# Mutating a minibinder against a Bacteroidaceae HEAT repeat domain-containing protein

The target, a HEAT repeat domain-containing protein from Bacteroidaceae, or possibly one domain of it: MISTIEEYIRLCDSDCRSDNRRTIVEELSHDVVSTILNHYPERLVWLAHNKRLPLEVLEILSNNETEDIRFTVAMTRRCNRKIFENLLLDKSESIRLILVRNKKL

The starting design, a minibinder of 94 residues: MLTKKEKEKEEKEKKGKRMLRYYILFLEELLEEFKNADDDDDDDSSFFNVDYSKETIEKIEKFFEFFKNLLETGDFNLEKIEEGWNEVKKILAQ

The predicted pose of the binder on its target:
Amino acid sequence: MISTIEEYIRLCDSDCRSDNRRTIVEELSHDVVSTILNHYPERLVWLAHNKRLPLEVLEILSNNETEDIRFTVAMTRRCNRKIFENLLLDKSESIRLILVRNKKL
Amino acid sequence: MLTKKEKEKEEKEKKGKRMLRYYILFLEELLEEFKNADDDDDDDSSFFNVDYSKETIEKIEKFFEFFKNLLETGDFNLEKIEEGWNEVKKILAQ
């Protein structure tokens, strides 16, 4: 688990690929996620790649003003019904098309 | 001393480098999951939905190499980087 914002930032900005990967596969503490959401908007697109991110946080990110963040959420298999329905109405054609092609029946 | 225009360029290149790191990571994970998709059926542990043709994946691989080359050569032109990513998004949405 990554439990401090300083460690998260160090791992993200590292030239070591395995450090970067830790930010994707390890759980982030609630304090780290909250700090990024409130104070580090430039890191939200990277945060959206975390495989352990709570669905509530993905829902928040699906409503973000930045297309790249919403696109990352749309590309994941982790979209629940609420996120899916929200992104189907997205102003970005690419995001809407991603959801149509990636729907699981 | 830096002019206003030179400060704007420096900030764009700083952002460009950060975005290159993000795009390289994104495409590396997607390509890795595509290679692994032939091993089994729908895997709920997969992060991305990677139901793409080989032709599409070959296009994505070219952009992956393009971004890696920009990072290696220190070419942090934000407009070039964002234009490349916009093409990747179109390809992935097809």

The site on the target is mostly helical. It offers hydrophobic side chains, including V45, W46, F71, M75 and I98, along with acidic D15 and D68 and basic R17, K51, R77 and R101. The binder meets it with helix 1, helix 3 and a loop.

Every structure and binding outcome here comes from computation, and none from measurement. Each variant is made from the best design so far, initially the starting design, and its mutations carry forward only if it improves on that design.

## E29P, D43E and K89E

Against the starting design, this trio is predicted to lose heavily on binding. In binder helix 3, K89 forms salt bridges with target E67 and D68, and glutamate puts a like charge beside them. In helix 1, proline removes E29's salt bridge to target R21 and may strain the helix. Loop position 43 stays peripheral. Repulsion is a plausible cause, though it is not isolated.

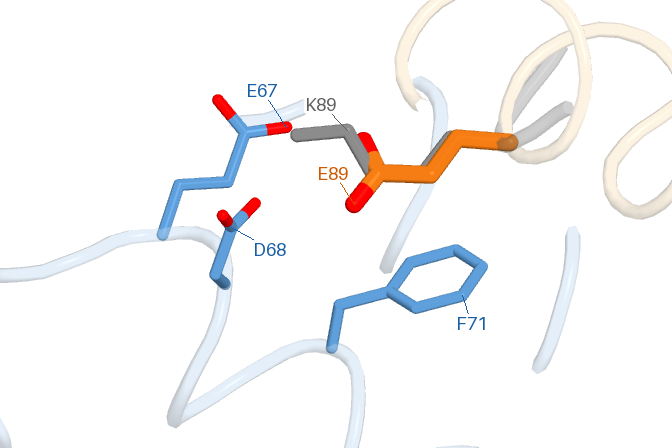
K89E beside target E67, D68 and F71, with the old side chain gray, the new one orange and target residues blue. Here and below, any dashes link polar atoms that lie close in one sampled model; a bond that most other predictions lack is treated as absent in the text.

## Y23T, D44E and F47Y

With these mutations, the modelled complex holds about as well as before. Binder Y23 gives up its hydrogen bond to target D68, and loop residue D44 its salt bridges to target R77 and K104, suggesting that these links are dispensable. Tyrosine at 47 preserves an aromatic ring against target K51 and T76, and the backbone hydrogen bond to R77.

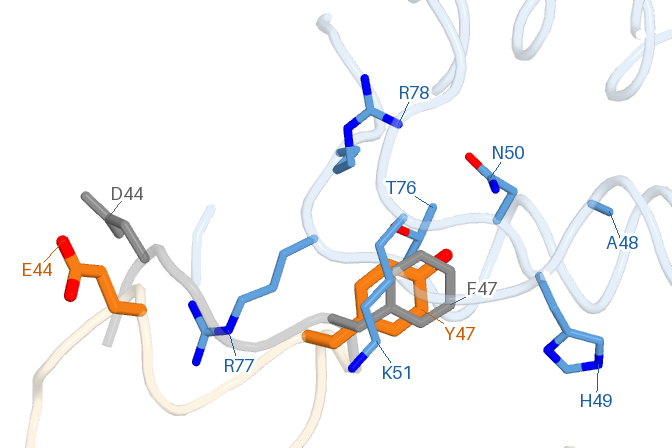
F47Y and D44E, with target residues including K51, T76 and R77.

## I24V

The I24V variant's predicted engagement with the target remains steady. In helix 1, isoleucine only grazes target R17, while the smaller valine rests against it, to no evident advantage.

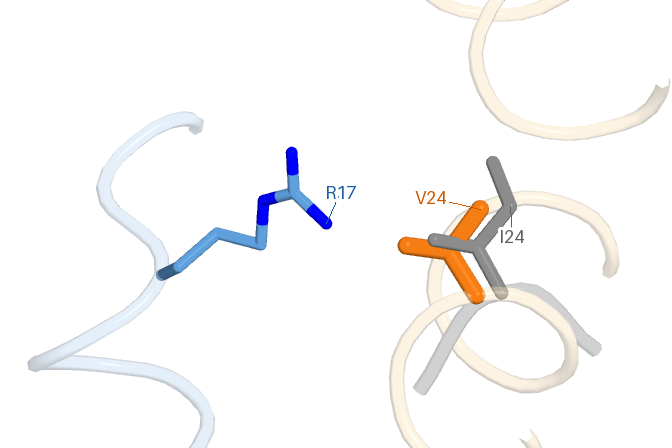
Binder mutation I24V beside target R17.

## F26M

F26M seems not to matter for computed binding. This helix 1 position keeps its packing against target H49 and M75 and trades T72 for F71. A flexible hydrophobic chain can apparently stand in for the ring.

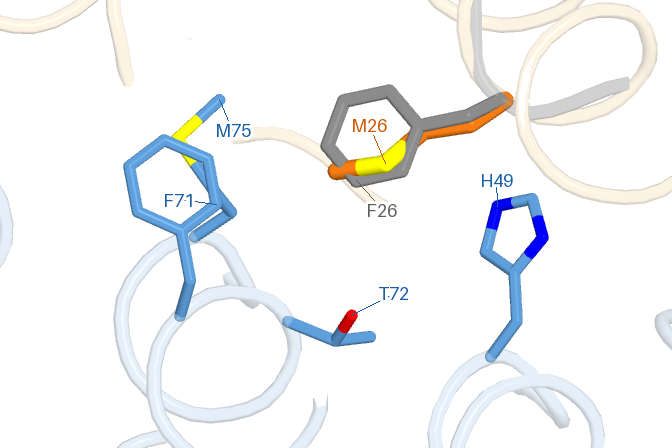
F26M with target H49, F71, T72 and M75.

## R18E, D51I and Y52V

Against the starting design, this combination loses on predicted binding. In helix 1, position 18 leaves target E42 and brings a negative charge near target D13. In the loop, valine largely gives up Y52's packing against target R101, while position 51 keeps its backbone hydrogen bond to that arginine. Either repulsion or lost packing could be responsible.

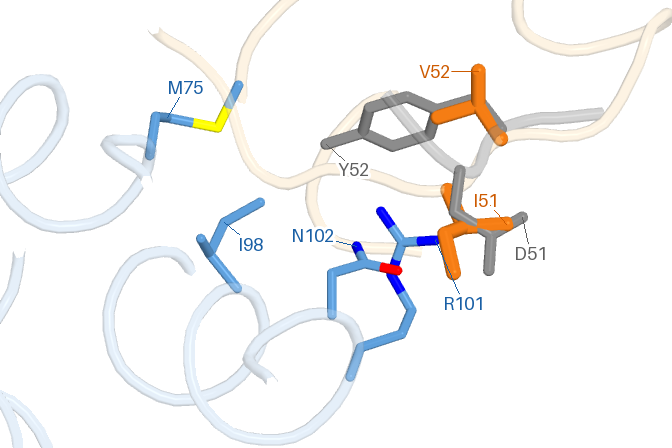
D51I and Y52V with target M75, I98, R101 and N102.

## E28K, K89N and L92I

Owing to these mutations, the modelled complex weakens greatly. Lysine at helix 1 position 28 turns a salt bridge with target R17 into a meeting of like charges. Asparagine at 89 still touches target F71 but cannot form salt bridges with E67 and D68. Binder I92 extends its packing to target M75 and I98, evidently without making up the difference.

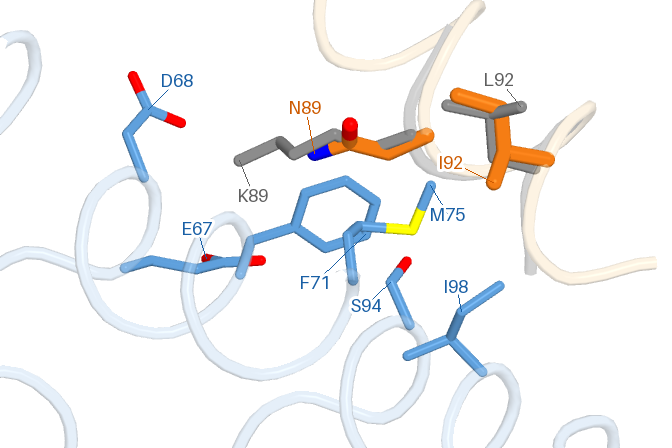
L92I and K89N, with target residues including E67, D68, F71 and I98.

## D43L

The D43L variant's engagement is expected to stay about the same. The loop aspartate only brushes target R77, and leucine finds no lasting partner, so there seems to be little at stake.

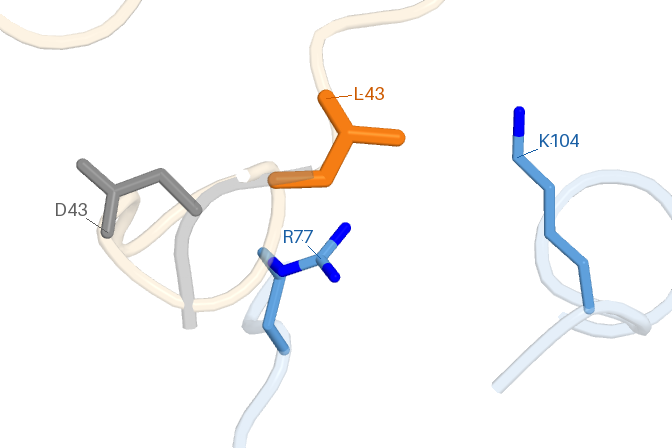
D43L with target R77 and K104.

## A93I

A93I seems to help predicted binding. In helix 3, alanine touches target S94 and I98; isoleucine keeps both and also reaches F71 and L97. The larger, branched side chain probably covers hydrophobic surface that a methyl group cannot. This variant becomes the best design so far, and A93I carries forward.

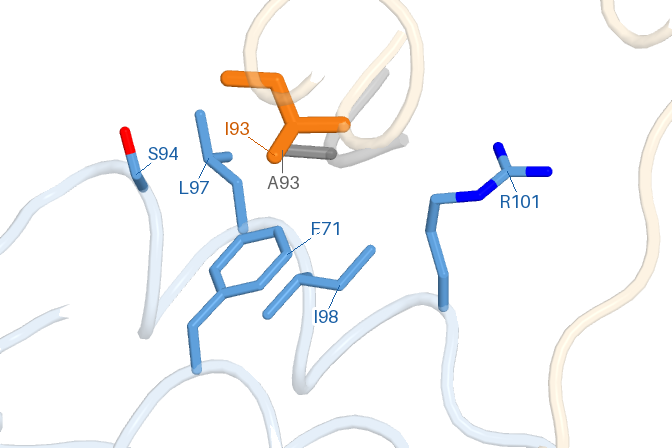
A93I with target F71, S94, L97, I98 and R101.

## Y23R, L25I and L92E

Against the best design so far, this set is predicted to lose on binding. Binder R23 gains a salt bridge with target D68, and E92 gains one with target R101. However, position 92 stops packing against target F71, and helix 1 position 25 shifts from target W46 toward R17, N20 and R21. The new charge pairs may not repay the lost hydrophobic contact.

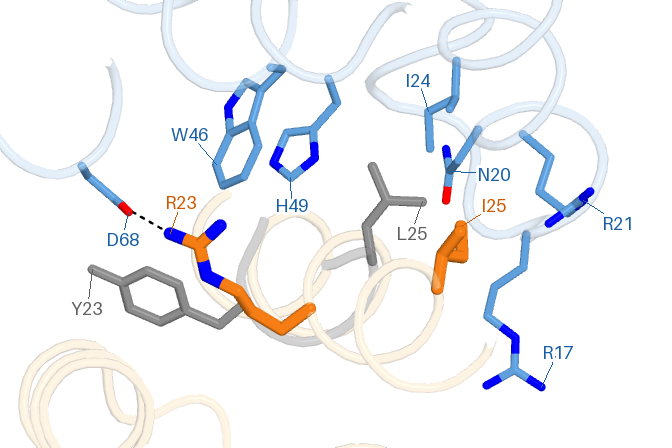
L25I and Y23R, with target residues including R17, I24, W46 and D68.

## D44N, W85F and L92K

With these mutations, the computed complex weakens sharply. In helix 3, phenylalanine lacks the ring NH that lets W85 hydrogen-bond to target D68. Lysine at 92 loses leucine's packing against target F71 and sets a positive charge near R101. Binder D44 has no stable contact in the A93I design, nor does its replacement, so the helix 3 changes are the likelier causes.

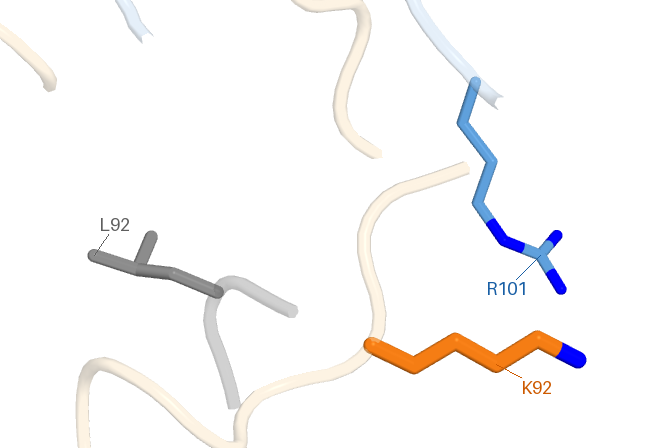
L92K near target R101, with the old binder laid onto the new pose.

## F26M, E29I and F47A

This variant's predicted engagement fades. In the best design so far, binder F47 lies against target A48, H49, K51, T72 and T76; alanine retains only K51. Isoleucine at 29 exchanges salt bridges to target R21 and K51 for contact with target I24. Binder M26 keeps target H49 but loses M75. Since F26M alone is neutral in the starting design, suspicion falls on its companions.

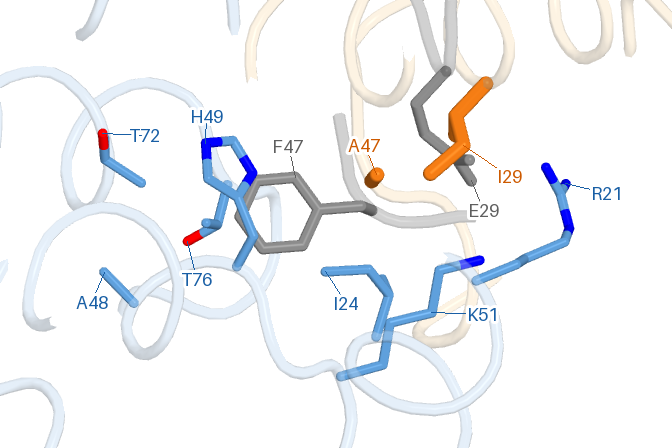
F47A and E29I, with target residues including R21, H49, K51 and T76.

## D44M, F48I and N49L

These loop mutations seem to hurt modelled binding. Binder N49 hydrogen-bonds to target N102 and, backbone to backbone, to M75 and K103, whereas leucine merely skims N102. Isoleucine at 48 moves from target H49 and M75 to T76, R77 and N102, and position 44 stays out of contact. The loop may be settling less favorably.

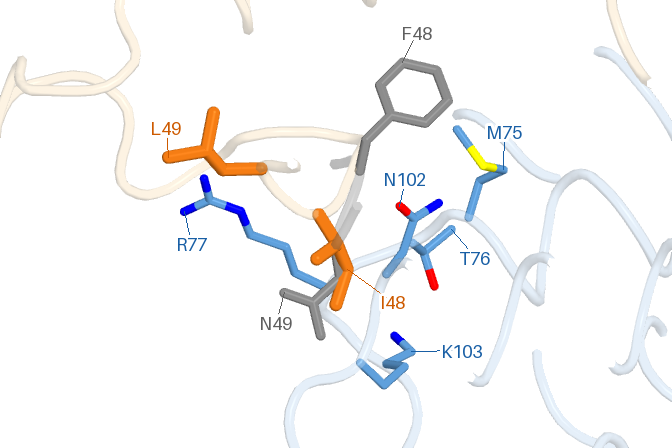
N49L and F48I with target M75, T76, R77, N102 and K103, the old binder overlaid on the new pose.

## F47R

Against the best design so far, F47R loses on computed binding. Arginine hydrogen-bonds to target H49 and keeps the backbone link to R77, but gives up packing against A48, K51, T72 and T76. As the only mutation, it suggests that a broad aromatic face serves this patch better than a charged hydrogen-bond donor.

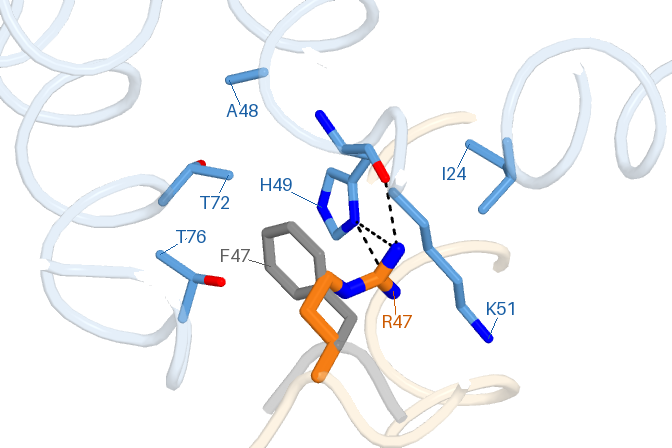
F47R, with target residues including A48, H49, K51 and T76.

## R21F

Owing to R21F, the predicted complex weakens. In helix 1, binder R21 forms a salt bridge with target D15 and hydrogen bonds to the backbone of C12 and S14. Phenylalanine can do neither and leans on target W46 instead. Here the target appears to favor a charged donor over a hydrophobic ring.

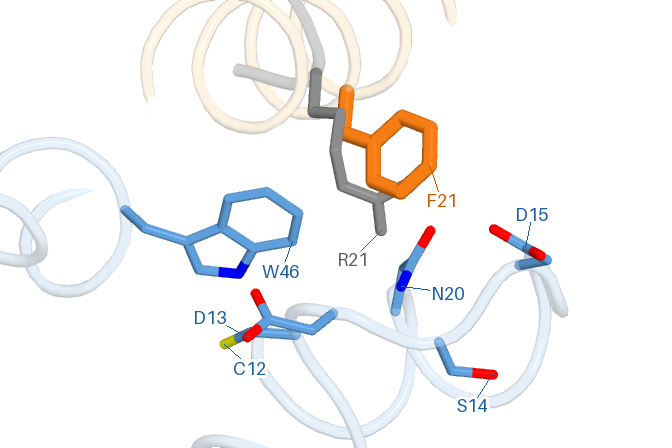
Binder mutation R21F, with target residues including C12, S14, D15 and W46.

## E28D, F47A and F48L

This variant's engagement is expected to fade. Binder D28 preserves the salt bridge to target R17, and L48 still lies against target H49 and M75. Alanine at 47 keeps only glancing contact with the patch the ring covers, making it the likeliest cause, in line with F47R.

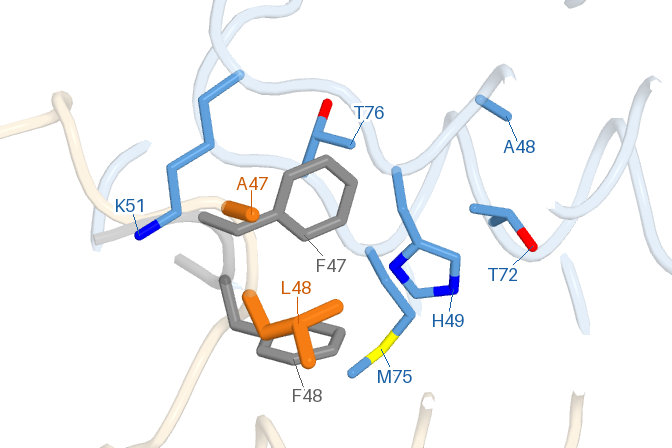
F47A and F48L, with target residues including H49, K51, M75 and T76.

## L25A, D42Y and K89E

These mutations seem to hurt predicted binding severely. Glutamate at 89 again faces target E67 and D68 with a like charge. Alanine at 25 keeps target W46 but loses target I24, and loop position 42 gives up only a faint contact with target R77. Both variants carrying K89E fall far behind, which supports repulsion as a cause without proving it.

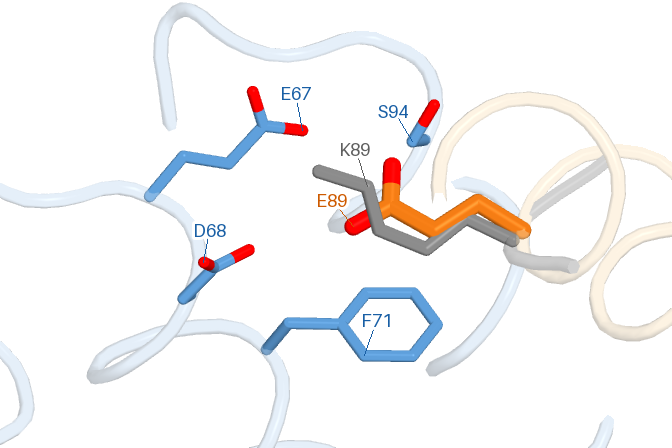
K89E with target E67, D68, F71 and S94.

## E28A, N49W and K89R

Against the best design so far, this trio loses on modelled binding. Alanine at 28 abandons the salt bridge to target R17. Tryptophan at 49 loses hydrogen bonds to target N102 and K103 while gaining one to the T76 backbone. Arginine at 89 pairs with target E67 but no longer D68. Any of these changes could contribute.

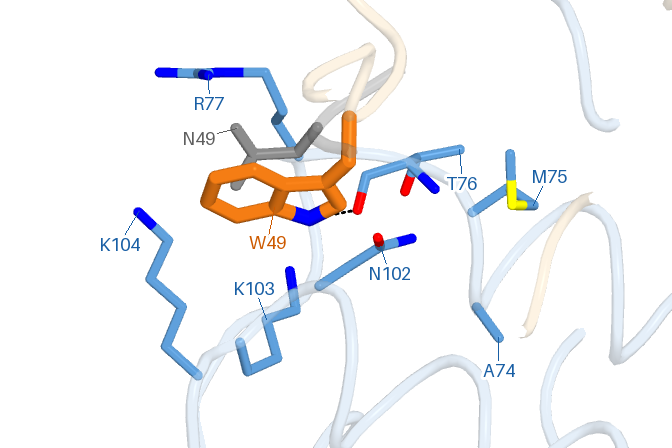
N49W, with target residues including M75, T76, R77 and N102.

## I24V in the A93I design

With I24V added, the predicted complex stays about as stable as before. Binder I24 has no persistent contact here, and valine only just reaches target R17, consistent with a position on the rim of the interface.

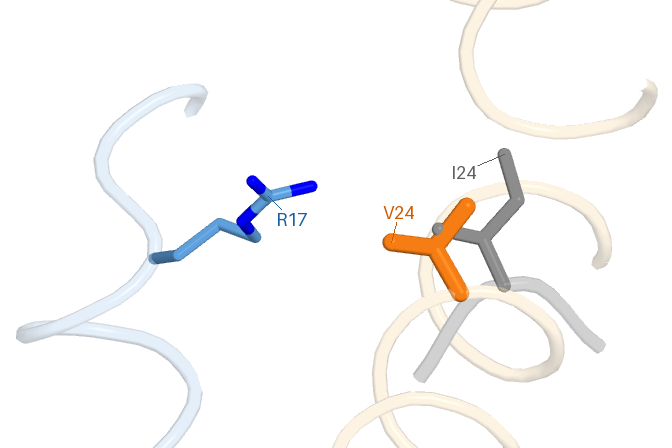
Binder mutation I24V with target R17.

## Y22L, N49E and K80E

This variant's predicted engagement intensifies, and all three mutations are kept. In helix 1, leucine at 22 retains tyrosine's packing against target V45 and W46 and adds H49. Glutamate at 49 loses asparagine's hydrogen bonds and only grazes target K103, while helix 3 position 80 has no lasting contact before or after. Leucine may fit better, or the added negative charge may suit the target's basic residues, but the contacts do not clearly explain the gain.

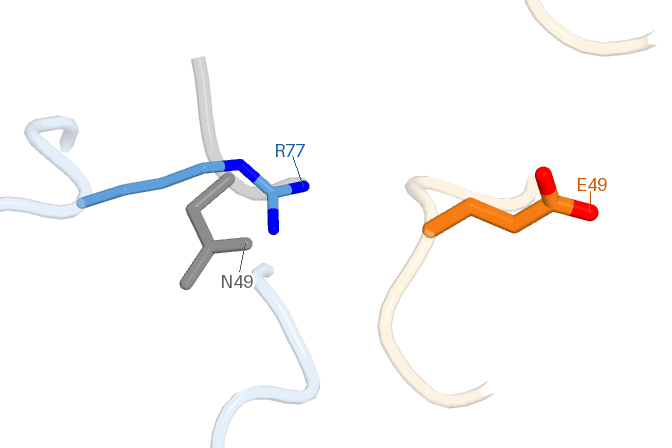
N49E with target R77, the old binder superimposed on the new pose.

## The resulting design

The best design overall carries Y22L, N49E, K80E and A93I. It is predicted to bind better than the start, and its interface is modelled with confidence.

Its sequence: MLTKKEKEKEEKEKKGKRMLRLYILFLEELLEEFKNADDDDDDDSSFFEVDYSKETIEKIEKFFEFFKNLLETGDFNLEEIEEGWNEVKKILIQ

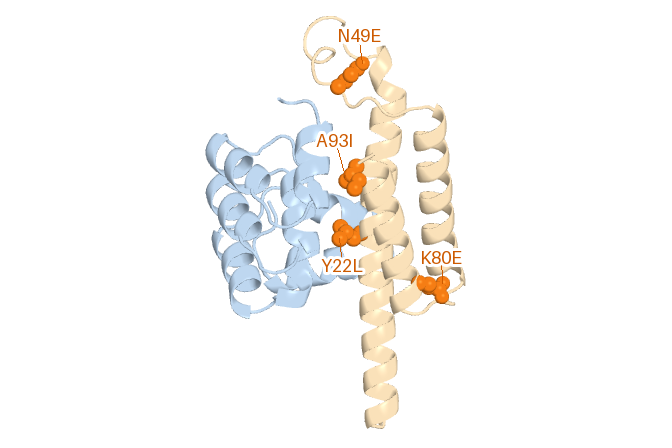
The whole complex, with the target pale blue, the binder pale orange and the mutated side chains as orange spheres.

## What this target wants from a binder

The predictions favor hydrophobic side chains on both contacting helices. Binder L22, L25 and F26 together cover target I24, V45, W46, H49 and M75. Binder I93 meets target F71, L97 and I98, and A93I is the only gain traceable to a single mutation.

Around this packing, they favor complementary charges: arginine at binder 21 for target D15 and, judging from combined mutations, lysine at 89 for target D68 and an acid at 28 for target R17. Binder D51 and Q94 add backbone hydrogen bonds to target R101, against which binder Y52 rests.

The loop is less certain. Aromatic residues at binder 47 fare better than arginine or alanine, yet F47 is not among the final design's contacts, where binder F48 meets target R77, K103 and K104.

The predictions argue against replacing binder R21 with a hydrophobic ring and, less directly, against reversing the charge at 28 or 89 or placing a charge at 92. The peripheral mutations tried at binder 24 and 43 bring no predicted benefit.